Designing an antibody against the ribonuclease P protein component

An aspartate sits on a helix of our target, a negative charge beside a patch of leucines and phenylalanines. The target is the protein component of ribonuclease P from Aquificota, and the binder is an antibody Fv with a heavy chain (HC) and a light chain (LC). Nothing here has been made or tested; all structures and binding effects are predictions.

Target: METLKGKEIKNILSQPLPKVKTKTFIAIFKGNNLGFPRFAFIVSKKLSKKAVERNRAKRLLKEAIRKEYQFFENLSFDIVFIGRKFILNSKLQDVLKDIETFLKTLREKDEKIFNKSD

Starting design: VH: DVQLQESGPSLVKPSQTLSLTCSVTGDSIVFHAWSWIRKFPGNRLEYMGYVRMLEPPVYNPSLKSRISITRDTSKNQYYLDLNSVTTEDTATYYCANQAGDYWGQGTLVTVSA VL: DIVLTQSPATLSVTPGNSVSLSCRASQSIDTLLHWYQQKSHESPRLLIKFASTRASGIPSRFSGSGSGTDFTLSINSVETEDFGMYFCQQIYSEHHTFGGGTKLEIK

In silico complex, binder last:
Amino acid sequence: METLKGKEIKNILSQPLPKVKTKTFIAIFKGNNLGFPRFAFIVSKKLSKKAVERNRAKRLLKEAIRKEYQFFENLSFDIVFIGRKFILNSKLQDVLKDIETFLKTLREKDEKIFNKSD
Amino acid sequence: DVQLQESGPSLVKPSQTLSLTCSVTGDSIVFHAWSWIRKFPGNRLEYMGYVRMLEPPVYNPSLKSRISITRDTSKNQYYLDLNSVTTEDTATYYCANQAGDYWGQGTLVTVSA
Amino acid sequence: DIVLTQSPATLSVTPGNSVSLSCRASQSIDTLLHWYQQKSHESPRLLIKFASTRASGIPSRFSGSGSGTDFTLSINSVETEDFGMYFCQQIYSEHHTFGGGTKLEIK
Repeated sequence: METLKGKEIKNILSQPLPKVKTKTFIAIFKGNNLGFPRFAFIVSKKLSKKAVERNRAKRLLKEAIRKEYQFFENLSFDIVFIGRKFILNSKLQDVLKDIETFLKTLREKDEKIFNKSD
Repeated sequence: DVQLQESGPSLVKPSQTLSLTCSVTGDSIVFHAWSWIRKFPGNRLEYMGYVRMLEPPVYNPSLKSRISITRDTSKNQYYLDLNSVTTEDTATYYCANQAGDYWGQGTLVTVSA
Repeated sequence: DIVLTQSPATLSVTPGNSVSLSCRASQSIDTLLHWYQQKSHESPRLLIKFASTRASGIPSRFSGSGSGTDFTLSINSVETEDFGMYFCQQIYSEHHTFGGGTKLEIK
């Protein structure tokens, strides 16, 4: 699993890119030319001042992506996952359900754009 | 297991449009990026471009005025259209995923009067 | 365009010996380089991804190294099925490019 670096993250966060909101995270994504995804996992101090809570939230996001990596491995996208407040009291299964919602939402957005482009 | 197969004409006349289909089985094309690549006589490979979900296709700048890559997720196929062909477009055409681990068998297209 | 220069153009080797193939980029491409094998009448086969990671199902006698501008594909103890063409590909820029190839042939 490849990760984005600070310069790349800042570039993504500074643009008006598409977002998908779930209960536990927001995903911001931008196409790349690599044939594989790159990820960033962000939990801000505004969400929690406790480093233990922020680190646990980051681990939950990373574990969920690792477990479902087979559905991401061929995406040519850079994806920034931003933890939402609900994740602080969530378990891995909650984040996994939101991964499924995210993937379903991407498919639905693509079908909508594809039909317009025909 | 993912399999790709090219189909289309083997002979195209100059000035016409070369149209190829890549049929994909074993997985949905939705979450992949899909490429067209060609091999000229003399073993030179050229990356032509790719298409992926949510964003416009990306094309080789030297082909940008003549090339179109599209997909049909309901048929699980993606397509190459190359306009205004010349004999210099004679090549073996491959479809492949962008990661490069799945390739079609290739189809030879000859451009000749 | 990012130009990839492969050398040598042809490499003759006796089976059992080891070889190294070179790919040099016209600018730094970090580790964003793949290696492919193409035998006669076959499609390209991904060998090494991201300069050094073996693709699935590729024998351990194949290895890749390098970063920046200089990249090497090594084949330890060449086998008869290894003869054919070898290409490098950069994926650093949106416009992917291939090297001109190295032909590996029996000595």

Numbering is sequential along each chain, and residues without HC or LC belong to the target. The aspartate, Asp110, starts in a salt bridge with HC Arg71. CDR-H2 lies beside it, while CDR-H3 and the LC meet the loop from Asn33 to Phe36.

Problem. HC Met53, in CDR-H2, packs against Phe77, Leu106 and Asp110. Is predicted binding worse or better with HC M53L?

Solution. Much worse. Leucine touches the same residues, and HC Phe31 and HC Arg52 even gain contacts, so the contacts do not explain the loss.

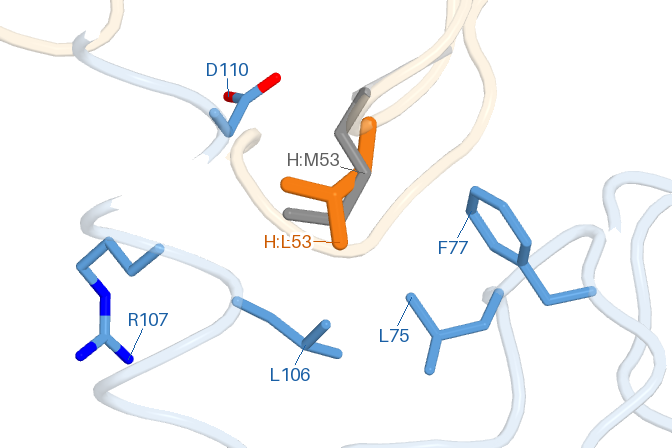
HC M53L near Phe77, Leu106 and Asp110, with the old side chain gray, the new one orange and target residues blue. The close-ups each come from a single predicted structure, whose polar contacts are dashed; the description keeps to bonds found in a majority of the models.

Problem. In CDR-H1, HC Val30 rests on Arg107 and HC His32 on Asn74. How does HC V30K/H32Q stack up against the best design so far on predicted binding?

Solution. Far behind it. The complex has no reliable pose. Lysine may be repelled by Arg107, but we cannot separate the two edits.

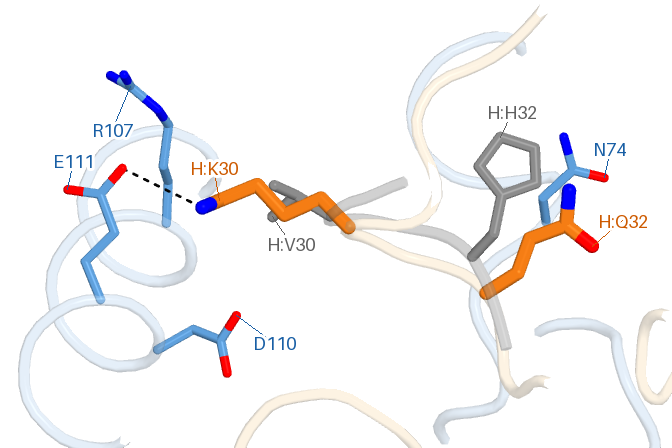
HC V30K/H32Q with Asn74, Arg107 and Asp110.

Problem. HC Ala33, in CDR-H1, only grazes Asn74 and Ser76. Does HC A33S reduce predicted affinity?

Solution. No, it leaves it about as is. Serine hydrogen-bonds to Ser76, while LC Ile91 loses its packing on Leu34. The new bond may merely replace one to water.

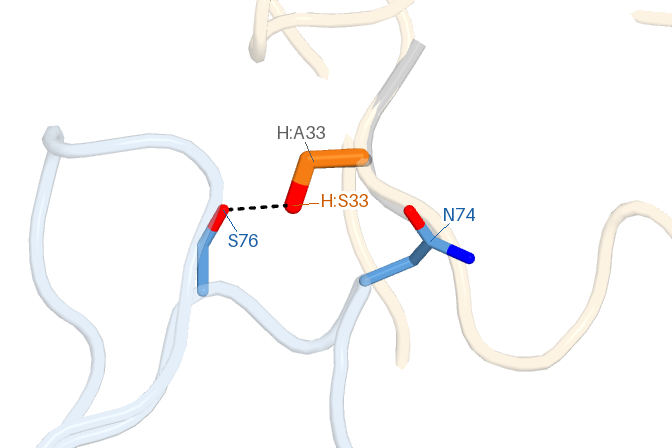
HC A33S with Asn74 and Ser76.

Problem. HC Met53 touches Phe77, Leu106 and Asp110. HC Leu54 touches Phe29, Phe77, Lys109 and Asp110, to which its backbone hydrogen-bonds. Estimate whether HC M53L/L54I improves, impairs or maintains binding.

Solution. It is predicted to improve it, and we carry both edits forward. HC Leu53 keeps methionine's partners. HC Ile54 keeps the backbone bond and trades Phe77 for Leu106 and Ile113, so its branched shape may suit the helix. Since HC M53L alone does badly, isoleucine evidently rescues it, though HC L54I is never tried alone.

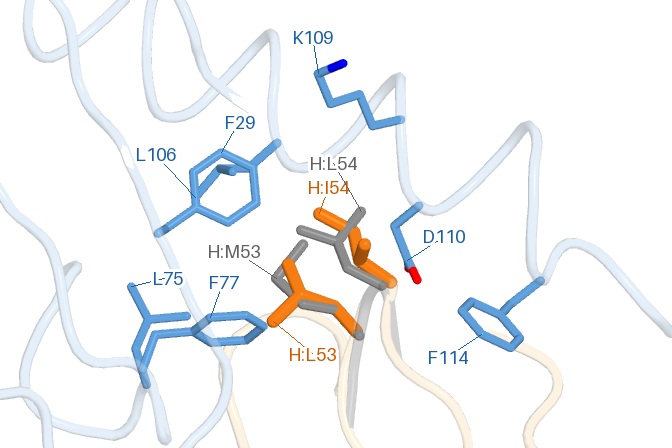
HC M53L/L54I with Phe29, Phe77, Leu106 and Asp110.

Problem. HC Gln98, in CDR-H3, lies along Asn33, Leu34 and Gly35, hydrogen-bonding to the Gly35 backbone and to Ser76. Can you tell whether HC Q98L improves or worsens predicted binding?

Solution. It improves it, and the edit stays. Leucine covers the same loop without those bonds, although LC Leu32 loses touch with Leu34. Burying a nonpolar side chain here probably costs less than stripping water from an amide.

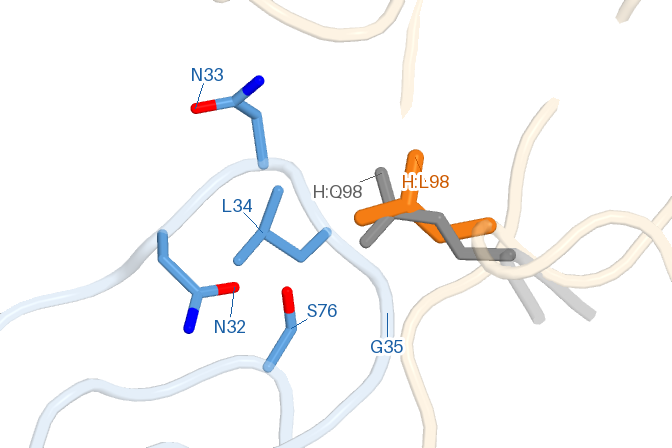
HC Q98L with Asn33, Leu34, Gly35 and Ser76.

Problem. HC Arg52, in CDR-H2, leans on Gly31 and Phe77. What is the predicted verdict on HC R52Q?

Solution. Unfavorable: weaker binding. Glutamine packs on Ser76 and Phe77 and bonds to the Ser76 backbone, but leaves Gly31. HC Ala33 gains a hydrogen bond, while HC Phe31, HC His32 and HC Glu55 each lose theirs. Arginine may help hold these loops in register.

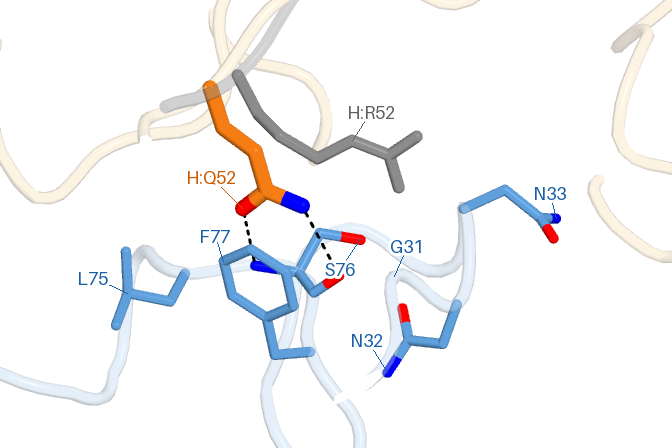
HC R52Q with Gly31, Ser76 and Phe77.

Problem. HC Ala33 just brushes Asn74 and Ser76, and the backbone of LC Ser93, in CDR-L3, hydrogen-bonds to Asn33. Is binding expected to be worse or better with HC A33L/LC S93F?

Solution. Much worse. No dependable pose emerges. Both edits add bulk where a small residue lies close to the target, so either could crowd the interface.

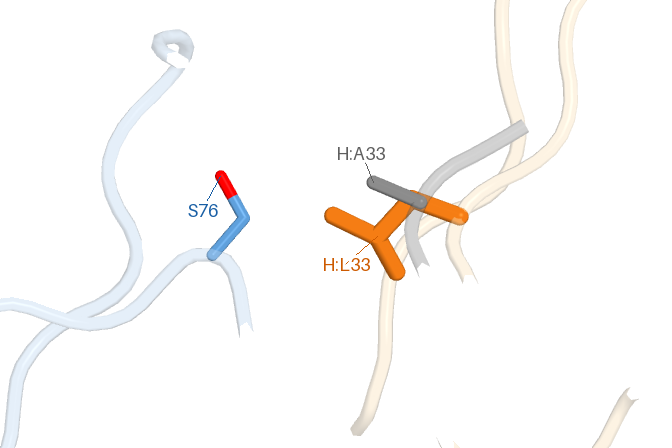
HC A33L with Ser76.

Problem. LC Ile91, in CDR-L3, packs on Leu34 and bonds to Asn33 through its backbone. How does LC I91V compare with the best design so far on predicted binding?

Solution. Roughly level. Valine keeps both interactions, though HC Leu53 slips off Leu106. The extra carbon of isoleucine seems dispensable.

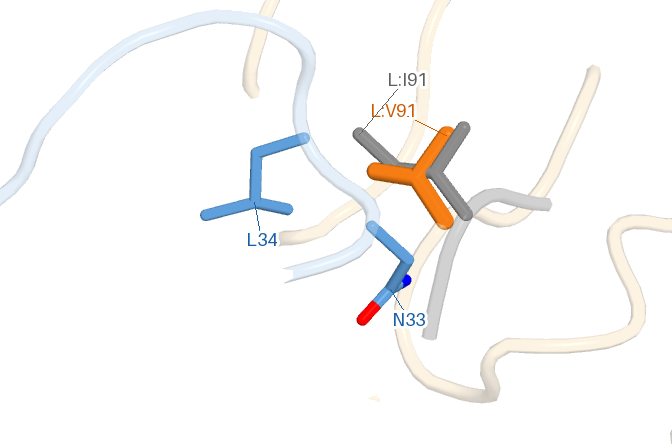
LC I91V with Asn33 and Leu34.

Problem. HC Leu53 sits against Leu75, Phe77, Leu106 and Asp110. HC Ile54 meets Phe29, Leu106, Lys109 and Asp110. Does HC L53R/I54V reduce predicted affinity?

Solution. Yes, sharply. Arginine keeps leucine's neighbors but forms no salt bridge with Asp110. Valine trades Phe29 and Leu106 for Phe77 and Ile113, and HC Phe31 loses Leu75 and Leu103. A buried, unpaired charge could be responsible, as could the shorter valine.

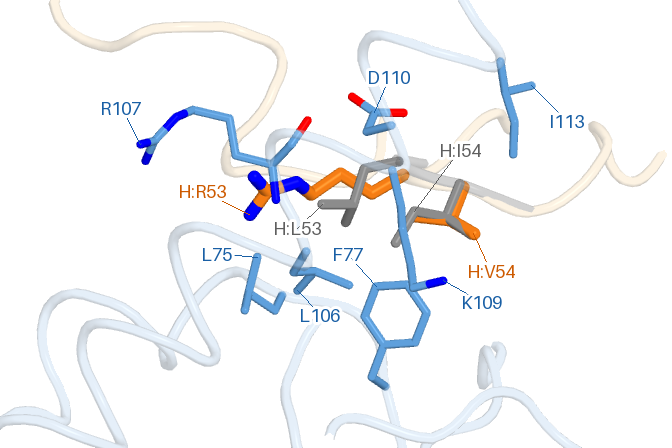
HC L53R/I54V with Leu75, Phe77, Leu106 and Asp110.

Problem. HC Leu53 fills the space among Leu75, Phe77, Leu106 and Asp110. Would you expect HC L53F to improve, impair or maintain binding?

Solution. It is predicted to impair it. The ring also reaches Arg107, but HC Phe31 loses its backbone bond to Leu75 and its packing on Leu103, and HC Arg52 leaves Gly31. The larger side chain seems to displace its neighbors.

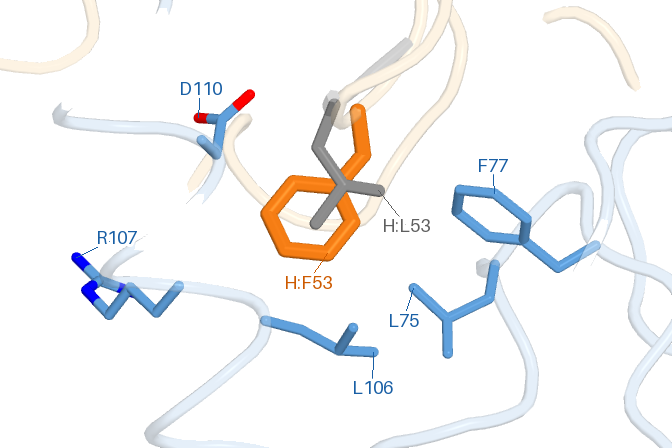
HC L53F with Leu75, Phe77, Leu106 and Arg107.

Problem. HC Ile54 packs on Phe29, Leu106, Lys109 and Asp110, with its backbone bonded to Asp110. Does HC I54M improve or worsen modelled binding?

Solution. It worsens it greatly. Methionine keeps all these contacts, while HC Leu53 loses Leu75 and Arg107 passes from HC Phe31 to HC Val30. Such shifts hardly explain so large a drop; perhaps the loop needs the stiffer isoleucine.

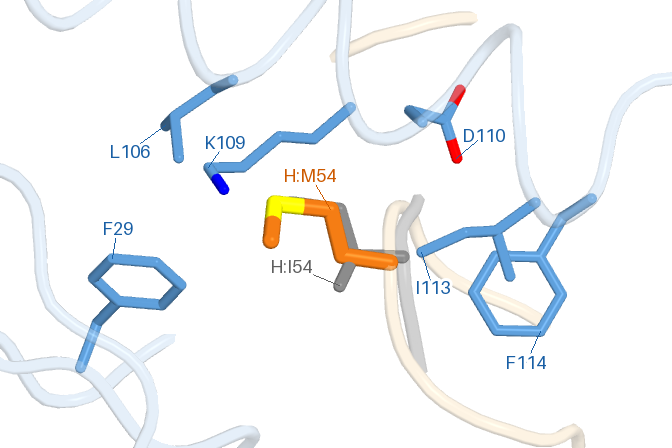
HC I54M with Phe29, Leu106, Lys109 and Asp110.

Problem. HC Leu98 covers Asn33, Leu34 and Gly35. What is the computed binding verdict on HC L98G?

Solution. Strongly unfavorable. The binder no longer settles into a trustworthy pose. Glycine removes the packing that both glutamine and leucine supply, and it may also loosen CDR-H3.

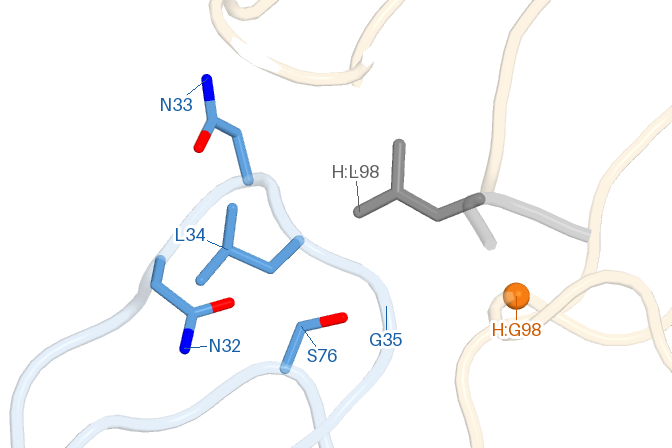
HC L98G with Asn33, Leu34 and Gly35.

Problem. Consider again HC Leu53, against Leu75, Phe77, Leu106 and Asp110. Is predicted binding worse or better with HC L53W?

Solution. Far worse. Tryptophan keeps those partners and hydrogen-bonds to Asp110, yet HC Phe31 again loses Leu103 and its bond to Leu75. A bigger ring than phenylalanine does more harm, which suggests limited room.

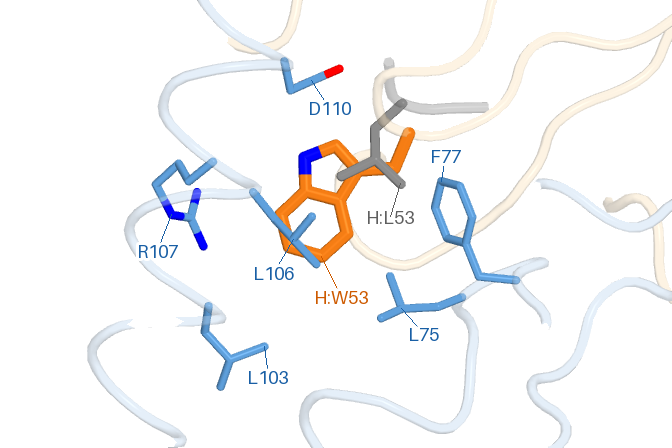
HC L53W with Leu75, Phe77, Leu103 and Asp110.

Problem. HC Val30 now makes only glancing contact with Arg107 and Asp110. How does HC V30T stack up against the best design so far on predicted binding?

Solution. About level. Threonine has a similar shape and touches them just as lightly, with minor shifts in CDR-H2. This position is probably exposed enough to accept a hydroxyl.

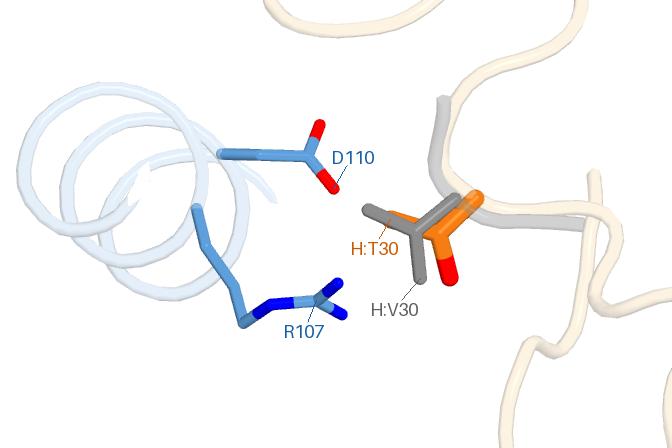
HC V30T with Arg107 and Asp110.

Problem. LC Tyr92, in CDR-L3, scarcely reaches Asn33. Does LC Y92G reduce the expected affinity?

Solution. No, it stays about the same. Glycine makes no lasting contact with the target, so the ring apparently contributes little.

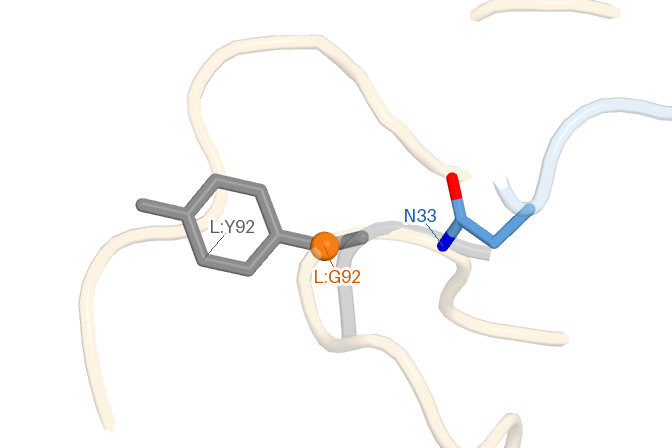
LC Y92G with Asn33.

Problem. HC Leu53 contacts Leu75, Phe77, Leu106 and Asp110. Estimate whether HC L53Q improves, impairs or maintains binding.

Solution. It is predicted to impair it severely. Glutamine bonds to the backbones of Asn74 and Ser76 and stays on Leu75 and Phe77, but abandons Leu106 and Asp110. HC Phe31 loses Leu103 too. Polar bonds seem a poor exchange for packing against the helix.

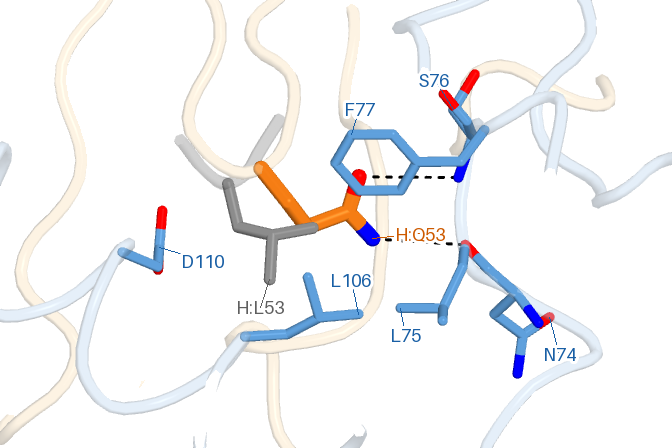
HC L53Q with Asn74, Ser76, Phe77 and Leu106.

Problem. HC Ile54 spans Phe29, Leu106, Lys109 and Asp110 and makes the backbone bond to Asp110. Can you tell whether HC I54H improves or worsens predicted binding?

Solution. It worsens it considerably. Histidine bonds to the Leu106 backbone and packs on Leu106 and Lys109, but loses Phe29 and Asp110 entirely. A flat, polar ring probably fits this largely nonpolar surface poorly.

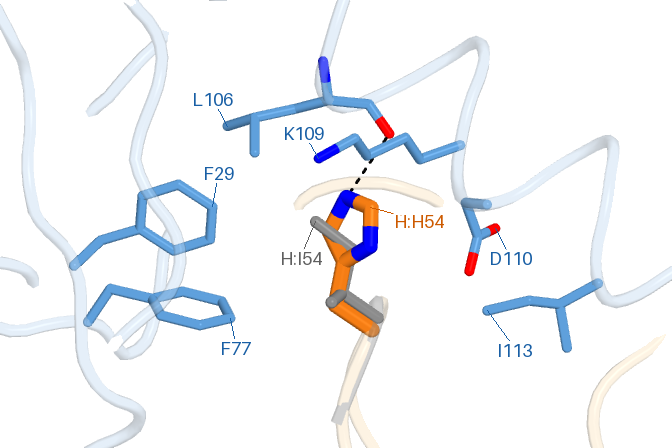
HC I54H with Phe29, Leu106, Lys109 and Asp110.

Problem. HC Glu55, in CDR-H2, touches Phe77 and hydrogen-bonds to the Gly31 backbone. What is the predicted verdict on HC E55F?

Solution. Favorable: stronger binding, so we keep it. Phenylalanine gives up the bond and spreads over Pro18, Phe29, Lys30, Gly31 and Phe77. Covering this surface with a ring likely outweighs HC Arg52 losing Phe77 and HC Leu53 losing Leu106.

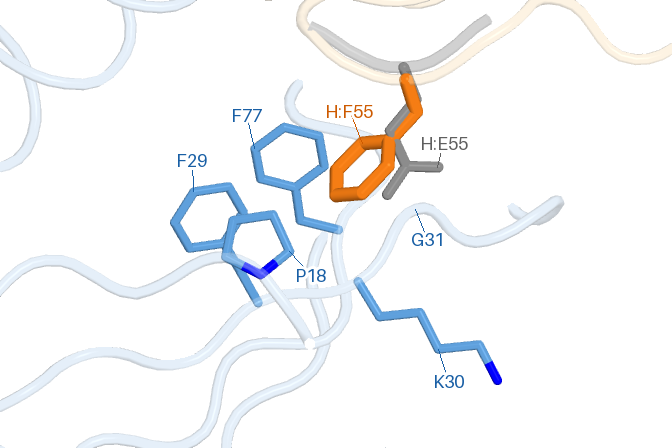
HC E55F with Pro18, Phe29, Lys30, Gly31 and Phe77.

The best design overall carries HC M53L/L54I/E55F/Q98L. It is predicted to bind far better than the start, with a confidently modelled interface.

Final design: VH: DVQLQESGPSLVKPSQTLSLTCSVTGDSIVFHAWSWIRKFPGNRLEYMGYVRLIFPPVYNPSLKSRISITRDTSKNQYYLDLNSVTTEDTATYYCANLAGDYWGQGTLVTVSA VL: DIVLTQSPATLSVTPGNSVSLSCRASQSIDTLLHWYQQKSHESPRLLIKFASTRASGIPSRFSGSGSGTDFTLSINSVETEDFGMYFCQQIYSEHHTFGGGTKLEIK

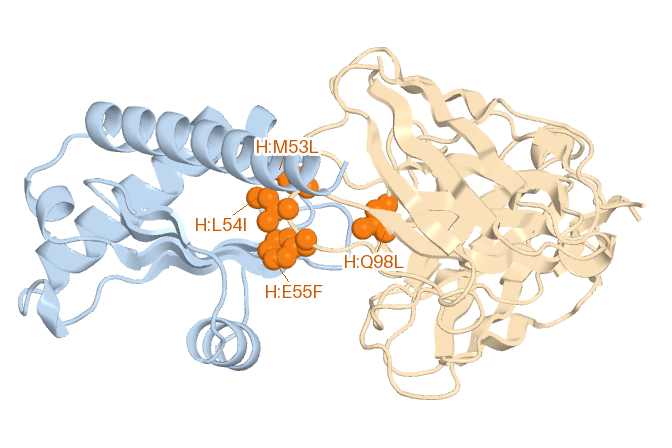
The final complex, with the target pale blue, the binder pale orange and side chains that differ from the start as orange spheres.

What does this target want from a binder? The predictions favor well-fitted nonpolar side chains on the patch around Phe29, Leu75, Phe77 and Leu106: leucine at HC 53 together with isoleucine at HC 54, and phenylalanine at HC 55. On the Asn33 to Gly35 loop they favor leucine at HC 98, and near Gly31 they prefer arginine to glutamine at HC 52.

Polar contacts frame this packing. Asp110 pairs with HC Arg71 and the HC Ile54 backbone, Leu75 with the HC Phe31 backbone, Asn74 with HC His32, and Asn33 with LC Ile91, LC Ser93 and LC His96. There is latitude for threonine at HC 30, serine at HC 33, valine at LC 91 and glycine at LC 92.

The predictions disfavor rings or polar side chains at HC 53, methionine or histidine at HC 54, and glycine at HC 98. The pairs that put lysine at HC 30 with glutamine at HC 32, or bulk at both HC 33 and LC 93, are also best avoided. Throughout, they reward a close fit more than an added hydrogen bond.